# Mutating an antibody Fv against an AraC/XylS-type domain

The target is an HTH araC/xylS-type domain-containing protein from Bacilli.

Target sequence, possibly a single domain: MNENDTKRLVNKTEDYIEQHLADPITLAELAANVHLSPFHFHRIFTQYSDETLKAFVTRFKLERAAIYFGISNGQVTD

Starting Fv, with VH and VL each numbered sequentially: VH: QVQLQQSGAELVRPGTSVKVSCKASGYTFTDYTMQWIKQRPGQGLEWIGVIFLEFDASDYNANFKGKATLTADKSSSIVYMQLSSLTSDDSAVYFCARASDEDPTYLAYWGQGTTLTVSS VL: DVVMTQTPLSLPVSLGDQASISCSSSQSLLSSKGDNLLHWYLQKPGQSPKLLIYKASNRASGVPDRFSGSGSGTYFTLKISRVEAEDLGVYFCSQGMFDQDTFGGGTKLEIK

Co-folded model of the target and the binder:
């Protein structure tokens, strides 16, 4: 998978997580969203990221929640 | 040191089930997946499936769906593989294996293997 | 399914000989990052497989430099410059690029 394909995969994964911030998200759902097996998806993500997939999902959810409620360093609101 | 210690050899009858174990030590158990590999006598290696310990999820080779079930006990760092409806084709050595620290595409750590003999 | 084909199935040698083992795949194993996701394992008699070469040409820790891997895409070669008794066993290639791992049928390196 080239770098552009991996970026598209990551973007689609982030979009899916953002659409489901209030819900538990399964590995199978993340993989199906990009039309890959769970094993293939997990392996690609592990090669790309310095953190585990679960750590990424958790961190992304928290960051998006902080933006939504305006809870960021310096109290910056949008 | 990463170590994978498997349970001992099994001699079982056709139509029964068996559960083999793989105890992991020397690393953070839930940070890595665990894979299972089958080797029939005089045959090559066949990938059975993988368990994702962070997600309590598994993925299987289609040939082993309904045959193999992977579970884990995180408190004891043990992965289990259950094989059901056993036949002589299930007679093999079974390995648990873990990917390298650096790259998930190759298996750097292997258990010693568990020999299963299915005989009437 | 990705088919991995090894040749030869049996390779009889004398100690000190050069040995060469080939592995081909039905699909390219060259990733977009430029890595060949083809790996070699050695299984000595009575033991589990042990990683020998990863990503076509990289020796695993503790593997002597008499082992070398080469190739790209669909065709790969493992060479042993001078066979020693400890090198005897079965060699497997594998691919780690797709939705499951697949292995070559094995090459048994044995004494003539």
């Amino acid at each position: 998978m080239n770098e552009n394909d991996t970026k598209r995969l990551v973007n689609k994964t982030e979009d899916y997580i953002e659409q489901h911030l209030a819900d538990p998200i399964t590995l199978a759902e993340l993989a199906a969203n990009v039309h890959l097996s769970p094993f293939h998806f997990h392996r690609i993500f592990t090669q790309y990221s310095d953190e585990t997939l679960k750590a990424f999902v958790t961190r992304f959810k928290l960051e998006r929640a902080a933006i939504y409620f305006g809870i960021s360093n310096g109290q910056v609101t949008d | 040191q990463v170590q994978l210690q498997q349970s001992g050899a099994e001699l079982v009858r056709p139509g029964t089930s068996v559960k083999v174990s793989c105890k992991a030590s020397g690393y953070t158990f839930t940070d890595y997946t665990m894979q299972w590999i089958k080797q029939r006598p005089g045959q090559g290696l066949e990938w059975i499936g993988v368990i994702f310990l962070e997600f309590d999820a598994s993925d299987y080779n289609a040939n082993f769906k309904g045959k193999a079930t992977l579970t884990a006990d995180k408190s004891s760092s043990i992965v289990y593989m259950q094989l059901s409806s056993l036949t002589s084709d299930d007679s093999a050595v079974y390995f648990c294996a873990r990917a390298s620290d650096e790259d998930p595409t190759y298996l750097a750590y292997w258990g010693q293997g568990t020999t299963l003999t299915v005989s009437s | 399914d990705v088919v991995m084909t090894q040749t030869p199935l049996s390779l009889p040698v004398s100690l000190g000989d050069q040995a060469s083992i080939s592995c081909s795949s039905s699909q390219s194993l060259l990733s977009s990052k430029g890595d060949n996701l083809l790996h070699w394992y050695l299984q000595k008699p009575g033991q589990s497989p042990k990683l020998l070469i990863y990503k076509a040409s990289n020796r695993a820790s503790g593997v002597p430099d008499r082992f070398s891997g080469s190739g790209s895409g669909t065709y790969f070669t493992l060479k042993i410059s001078r066979v020693e008794a400890e090198d005897l066993g079965v060699y497997f290639c594998s691919q780690g690029m797709f939705d499951q791992d697949t292995f070559g049928g094995g090459t048994k390196l044995e004494i003539k």

All structures and outcomes here are computed predictions, and none has been checked by experiment.

1. VH D103R with VL G96R gives a large predicted loss against the starting Fv, our initial working design. VH Asp103 only grazes target Gln47, while the VL Gly96 backbone hydrogen-bonds to target Arg43. The variant has no reliable pose. Added positive charge near Arg43 may be unwelcome, but neither mutation is isolated.

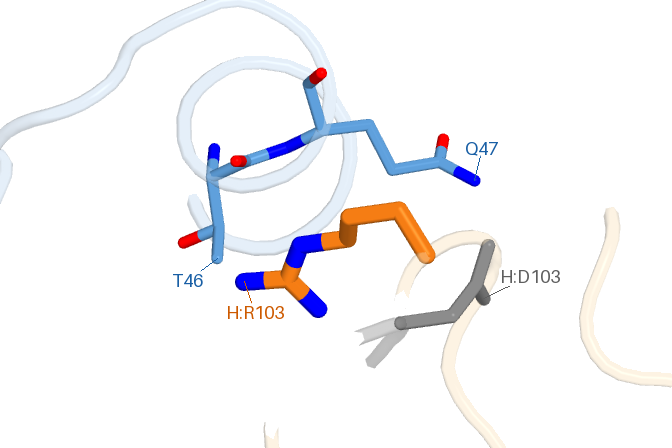
VH D103R laid onto the working design's pose near target Thr46 and Gln47, with the old side chain gray, the new one orange and target residues blue. Only one of the repeated predictions is pictured each time, with dashes for its possible hydrogen bonds; the discussion ignores those that don't recur across predictions.

2. VH F55V is predicted to bind worse. In CDR-H2, Phe55 lies against target Leu27, Leu53 and Lys54, whereas valine reaches only Leu27. VH Glu54 picks up contacts with Leu53, apparently too little to replace the ring's hydrophobic surface.

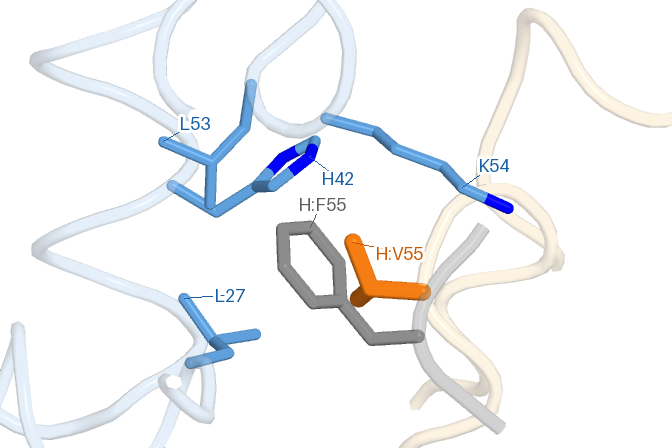
VH F55V with target Leu27, His42, Leu53 and Lys54.

3. VH D59S with VH P104I is far inferior by the score. Asp59 rests on target Pro38 and Phe39 and hydrogen-bonds to the Phe39 backbone, while Pro104 in CDR-H3 meets target Arg43, Thr46 and Gln47. With both replaced, the model cannot place the Fv with confidence.

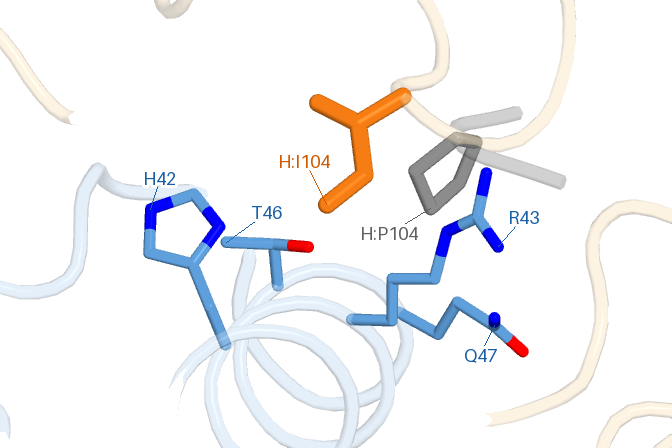
VH P104I with target His42, Arg43, Thr46 and Gln47.

4. VH F52Q with VH T105W is much less likely to bind, by the model. Phe52 nestles among target Leu27, Pro38, Phe39 and His42, while Thr105 just brushes target Arg43 and Gln47. No dependable pose emerges. Losing the central ring could explain this, as could crowding by tryptophan.

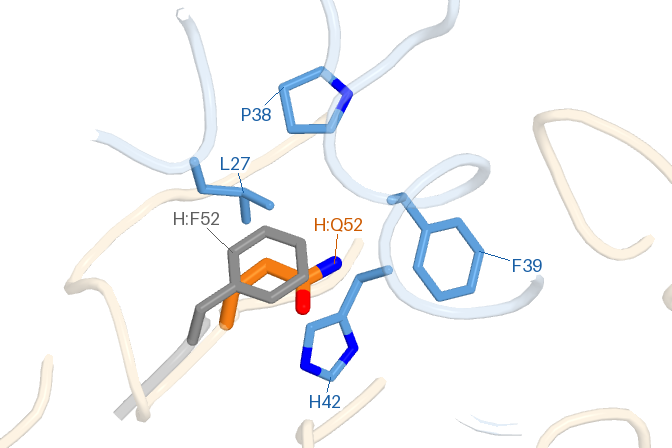
VH F52Q with target Leu27, Pro38, Phe39 and His42.

5. VH D59K with VL S32I brings a large predicted loss. Lysine reverses the charge of a hydrogen-bond acceptor at the target Phe39 backbone. Isoleucine removes the CDR-L1 hydroxyl that bonds to the backbone of target Met1, beside Asn2. The pose becomes uncertain, and either change could be responsible.

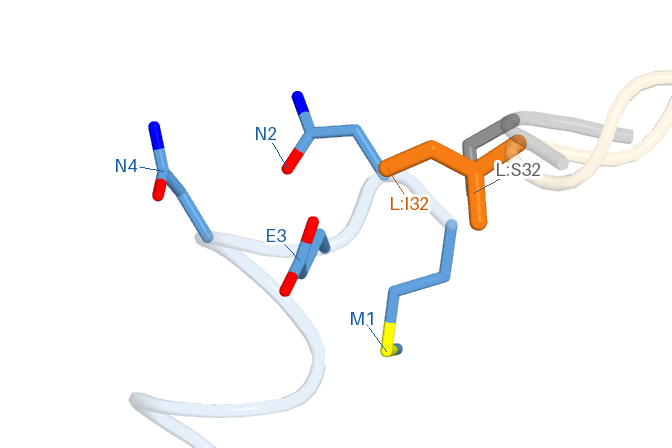
VL S32I laid onto the working design's pose near target Met1, Asn2, Glu3 and Asn4.

6. VH P104I alone is inferior by the score. Isoleucine keeps target Arg43 and Thr46 but trades Gln47 for His42, and proline's rigidity may have helped shape the loop. The loss is milder than in variant 3, which suggests that D59S did harm there.

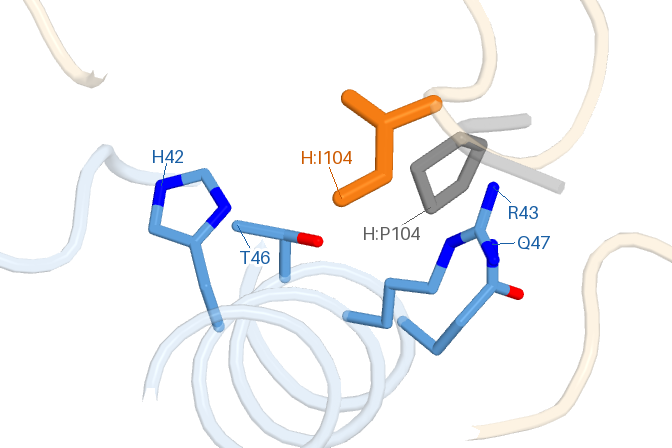
VH P104I with target His42, Arg43, Thr46 and Gln47.

7. VH E54D with VL D99S scores about level with the working design, which is retained. VH Glu54 hydrogen-bonds to target Thr52 and Lys54; the shorter aspartate bonds to target His42 instead and still touches Lys54. VL Asp99 rests on target Ser37, whereas serine only skims Ser37, Phe39 and His40. These modest polar changes may be neutral or may offset each other.

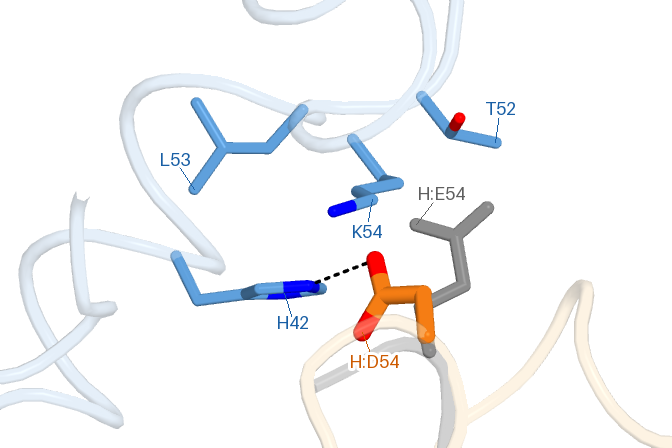
VH E54D with target His42, Thr52, Leu53 and Lys54.

8. VH D59S with VL D99N is predicted to bind much worse. Two carboxylates disappear from beside the target's Ser37–Phe39 stretch, and the model finds no convincing pose. D59S also featured in variant 3, so it is a suspect, though asparagine is not cleared.

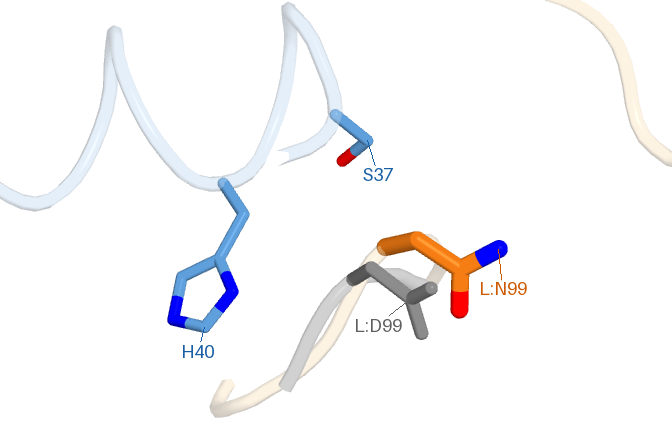
VL D99N with target Ser37 and His40.

9. VL G96W with VL D99W is far inferior by the score. Gly96 approaches target Arg43 through its backbone, and Asp99 sits against target Ser37. Two indoles may simply be too bulky for this part of CDR-L3, but there is no trustworthy pose to confirm it.

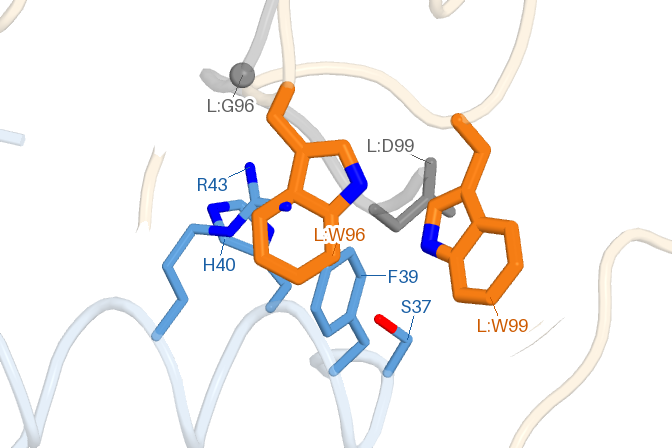
VL D99W and G96W laid onto the working design's pose near target Ser37, Phe39, His40 and Arg43.

10. VH F52W with VH D59Q produces a large predicted loss. Both original residues touch target Pro38 and Phe39, and both replacements are bigger. The Fv no longer docks with confidence, perhaps because this patch has little spare room or needs the Asp59 carboxylate.

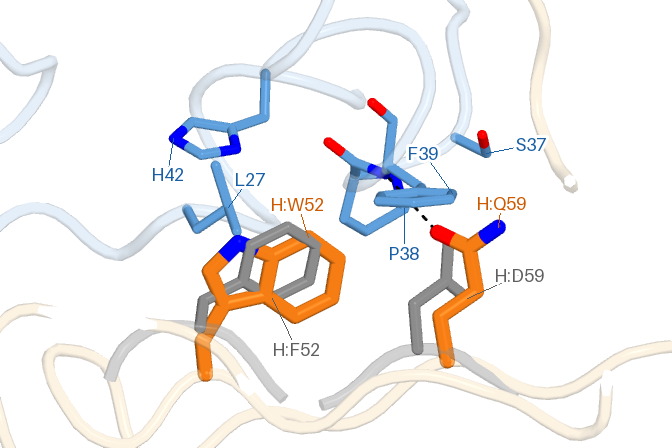
VH F52W and D59Q with target Leu27, Ser37, Pro38, Phe39 and His42.

11. VL D99A makes the Fv much less likely to bind, by the model. No reliable pose remains, which Asp99's modest contact with target Ser37 does not explain. Since serine was tolerated alongside VH E54D, a small polar group may matter here, possibly for the loop's own shape.

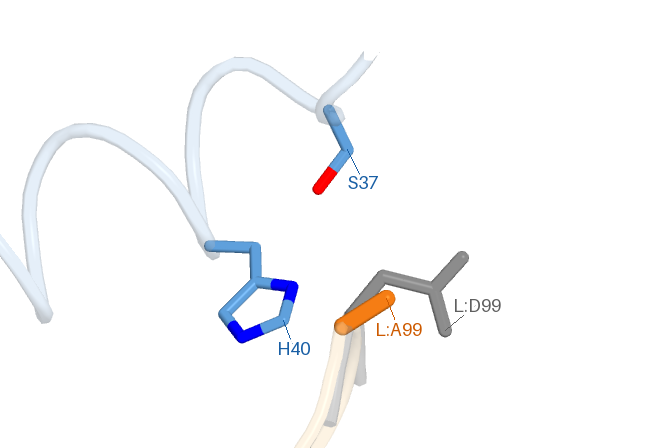
VL D99A with target Ser37 and His40.

12. VH F55G with VL G96N is predicted to bind far worse, and its pose is unresolved. The first strips away the ring on target Leu27, Leu53 and Lys54; the second adds a side chain where the backbone meets target Arg43. Variant 2 makes the missing ring a plausible contributor.

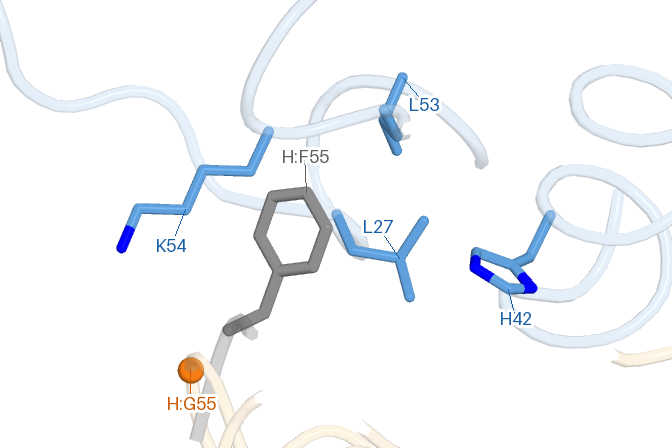
VH F55G with target Leu27, His42, Leu53 and Lys54.

13. VH F55W with VH E102L gives a predicted gain and becomes the working design. Tryptophan keeps target Leu27, Leu53 and Lys54 and extends to Thr26, Leu30 and Val57. Neither Glu102 nor Leu102 holds a steady target contact. Elsewhere, VH Thr105 settles against target Gln47 and VL Ser32 hydrogen-bonds to target Thr6. Broader hydrophobic coverage is an appealing explanation, but the two mutations are never separated.

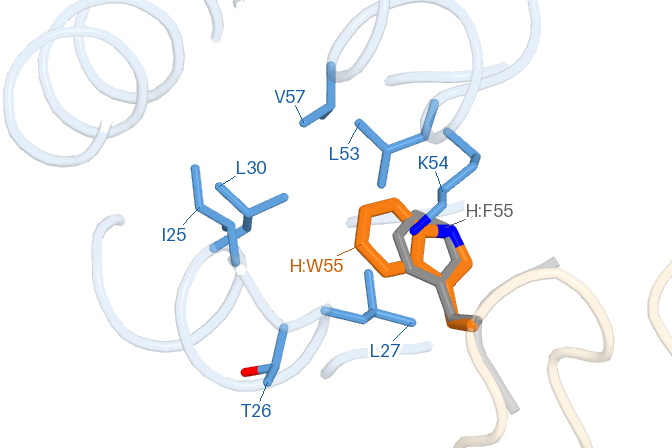
VH F55W with target Ile25, Thr26, Leu27, Leu30, Leu53, Lys54 and Val57.

14. VH E54P with VH T105I is far inferior to the new working design by the score. Proline nearly loses Glu54's contact with target Lys54, while isoleucine keeps target Gln47. Despite new contacts elsewhere, VH Gln35 leaves target Phe39, and VH Pro104 exchanges target Arg43 and Thr46 for His42. The interface seems to shift, possibly because proline distorts CDR-H2.

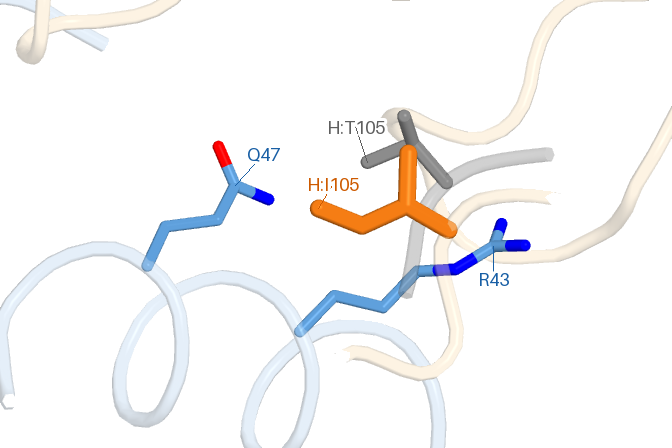
VH T105I with target Arg43 and Gln47.

15. VH E54T with VL G96Y results in a large predicted loss. Threonine removes the acid next to target Lys54, and tyrosine adds bulk beside target Arg43. As with every VL Gly96 replacement so far, no credible pose is found, although each came with a second mutation.

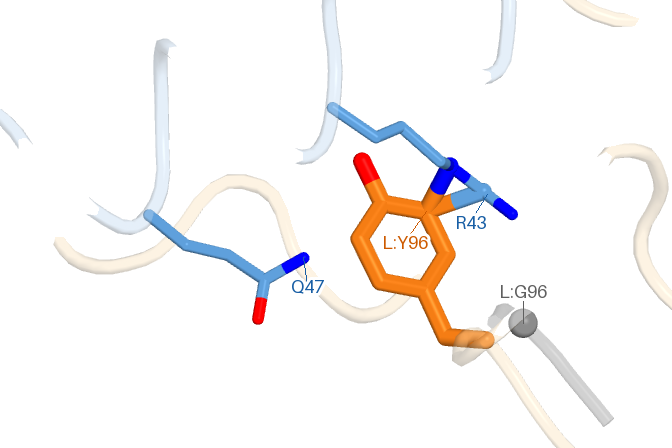
VL G96Y with target Arg43 and Gln47.

16. VH P104L is predicted to bind worse. Leucine preserves the packing and backbone hydrogen bond to target Arg43 but swaps Thr46 and Gln47 for His42. CDR-L3 also adjusts: VL Met97 loses its bond to target His40, while VL Phe98 and Asp99 gain contacts. As with isoleucine, a larger aliphatic group seems a poor substitute for proline's compact ring.

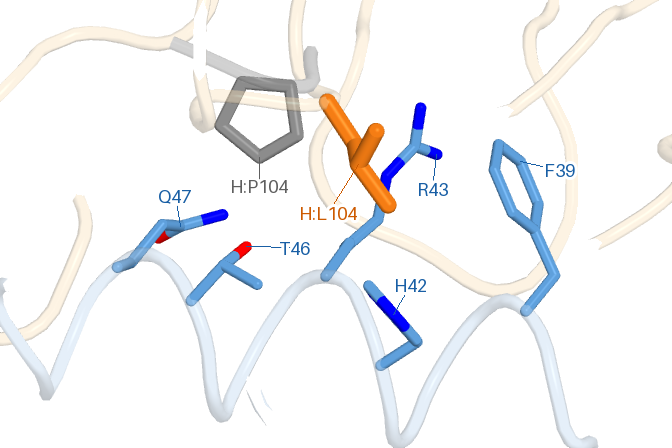
VH P104L with target Phe39, His42, Arg43, Thr46 and Gln47.

17. VH D59V is much less likely to bind, by the model. Valine still touches target Pro38 but loses both the packing and the hydrogen bond at Phe39, and VH Thr105 lets go of target Gln47. This isolates position 59. Since serine, lysine and glutamine also fared badly in pairs, a short carboxylate is probably what fits.

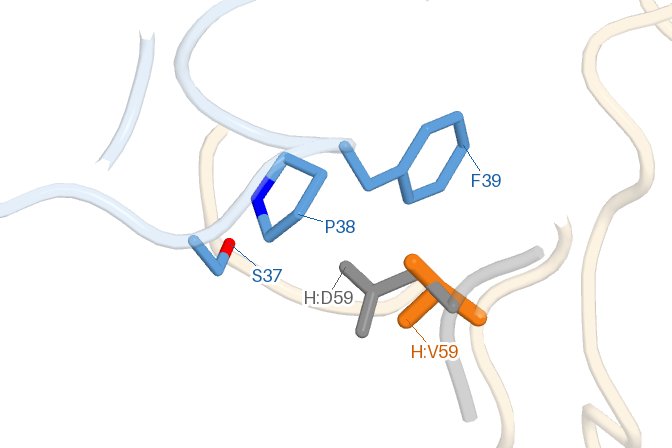
VH D59V with target Ser37, Pro38 and Phe39.

18. VH S100Q is superior by the score and is carried forward. Neither serine nor glutamine steadily touches the target, so the effect is presumably indirect, perhaps through the shape of CDR-H3. VH Asp31 now meets target Thr52, and VH Glu54 gains hydrogen bonds with target Lys54. Meanwhile, VH Pro104 loses target Thr46 and Gln47, and VH Thr105 loses Gln47.

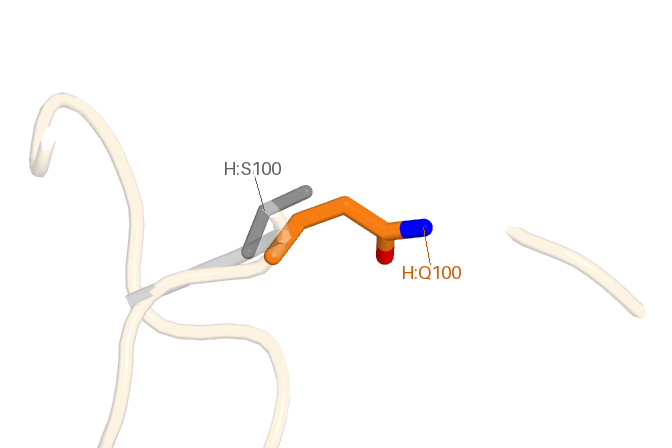
VH S100Q, with no target residue close enough to be drawn.

The best design overall is variant 18, carrying VH F55W, S100Q and E102L. It shows a large predicted gain over the start, and its interface is modelled with confidence.

Final sequence: VH: QVQLQQSGAELVRPGTSVKVSCKASGYTFTDYTMQWIKQRPGQGLEWIGVIFLEWDASDYNANFKGKATLTADKSSSIVYMQLSSLTSDDSAVYFCARAQDLDPTYLAYWGQGTTLTVSS VL: DVVMTQTPLSLPVSLGDQASISCSSSQSLLSSKGDNLLHWYLQKPGQSPKLLIYKASNRASGVPDRFSGSGSGTYFTLKISRVEAEDLGVYFCSQGMFDQDTFGGGTKLEIK

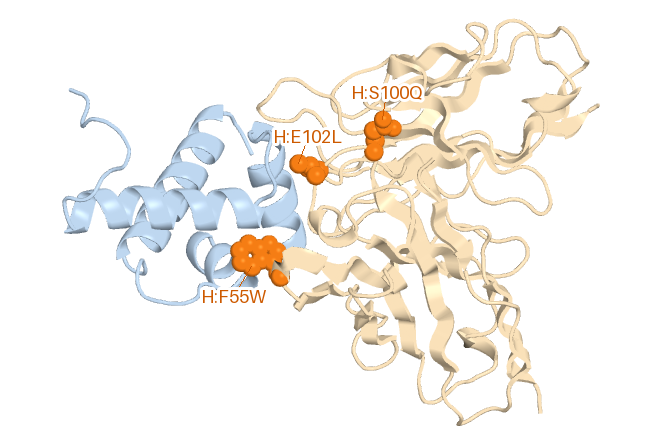
The whole final complex, with the target pale blue, the Fv pale orange and side chains that differ from the start as orange spheres.

For this target, the predictions favor a broad aromatic at VH 55, with tryptophan covering the hydrophobic patch around target Leu27, Leu30, Leu53 and Val57. Target Phe39 is enclosed by VH Gln35, Trp47, Val50, Phe52 and Asp59, and the aspartate's hydrogen bond appears especially valuable. An acid at VH 54 suits the region around target Lys54.

At target Arg43, the favored arrangement is a salt bridge from VL Asp101 with backbone hydrogen bonds from VL Gly96, VL Phe98 and VH Pro104. CDR-H3 does best with Gln100, Leu102 and Pro104; the leucine finally rests on target Glu51 and Thr52, though its own contribution is unknown. Polar VL Ser32 and Lys33 supply hydrogen bonds around target Thr6, Gln47 and Tyr48.

The predictions argue against shrinking VH 55, replacing VH Asp59, putting larger aliphatics at VH 104 or placing alanine at VL 99. Replacing VH Phe52 or adding a side chain at VL 96 also looks risky, though that evidence comes only from paired mutations.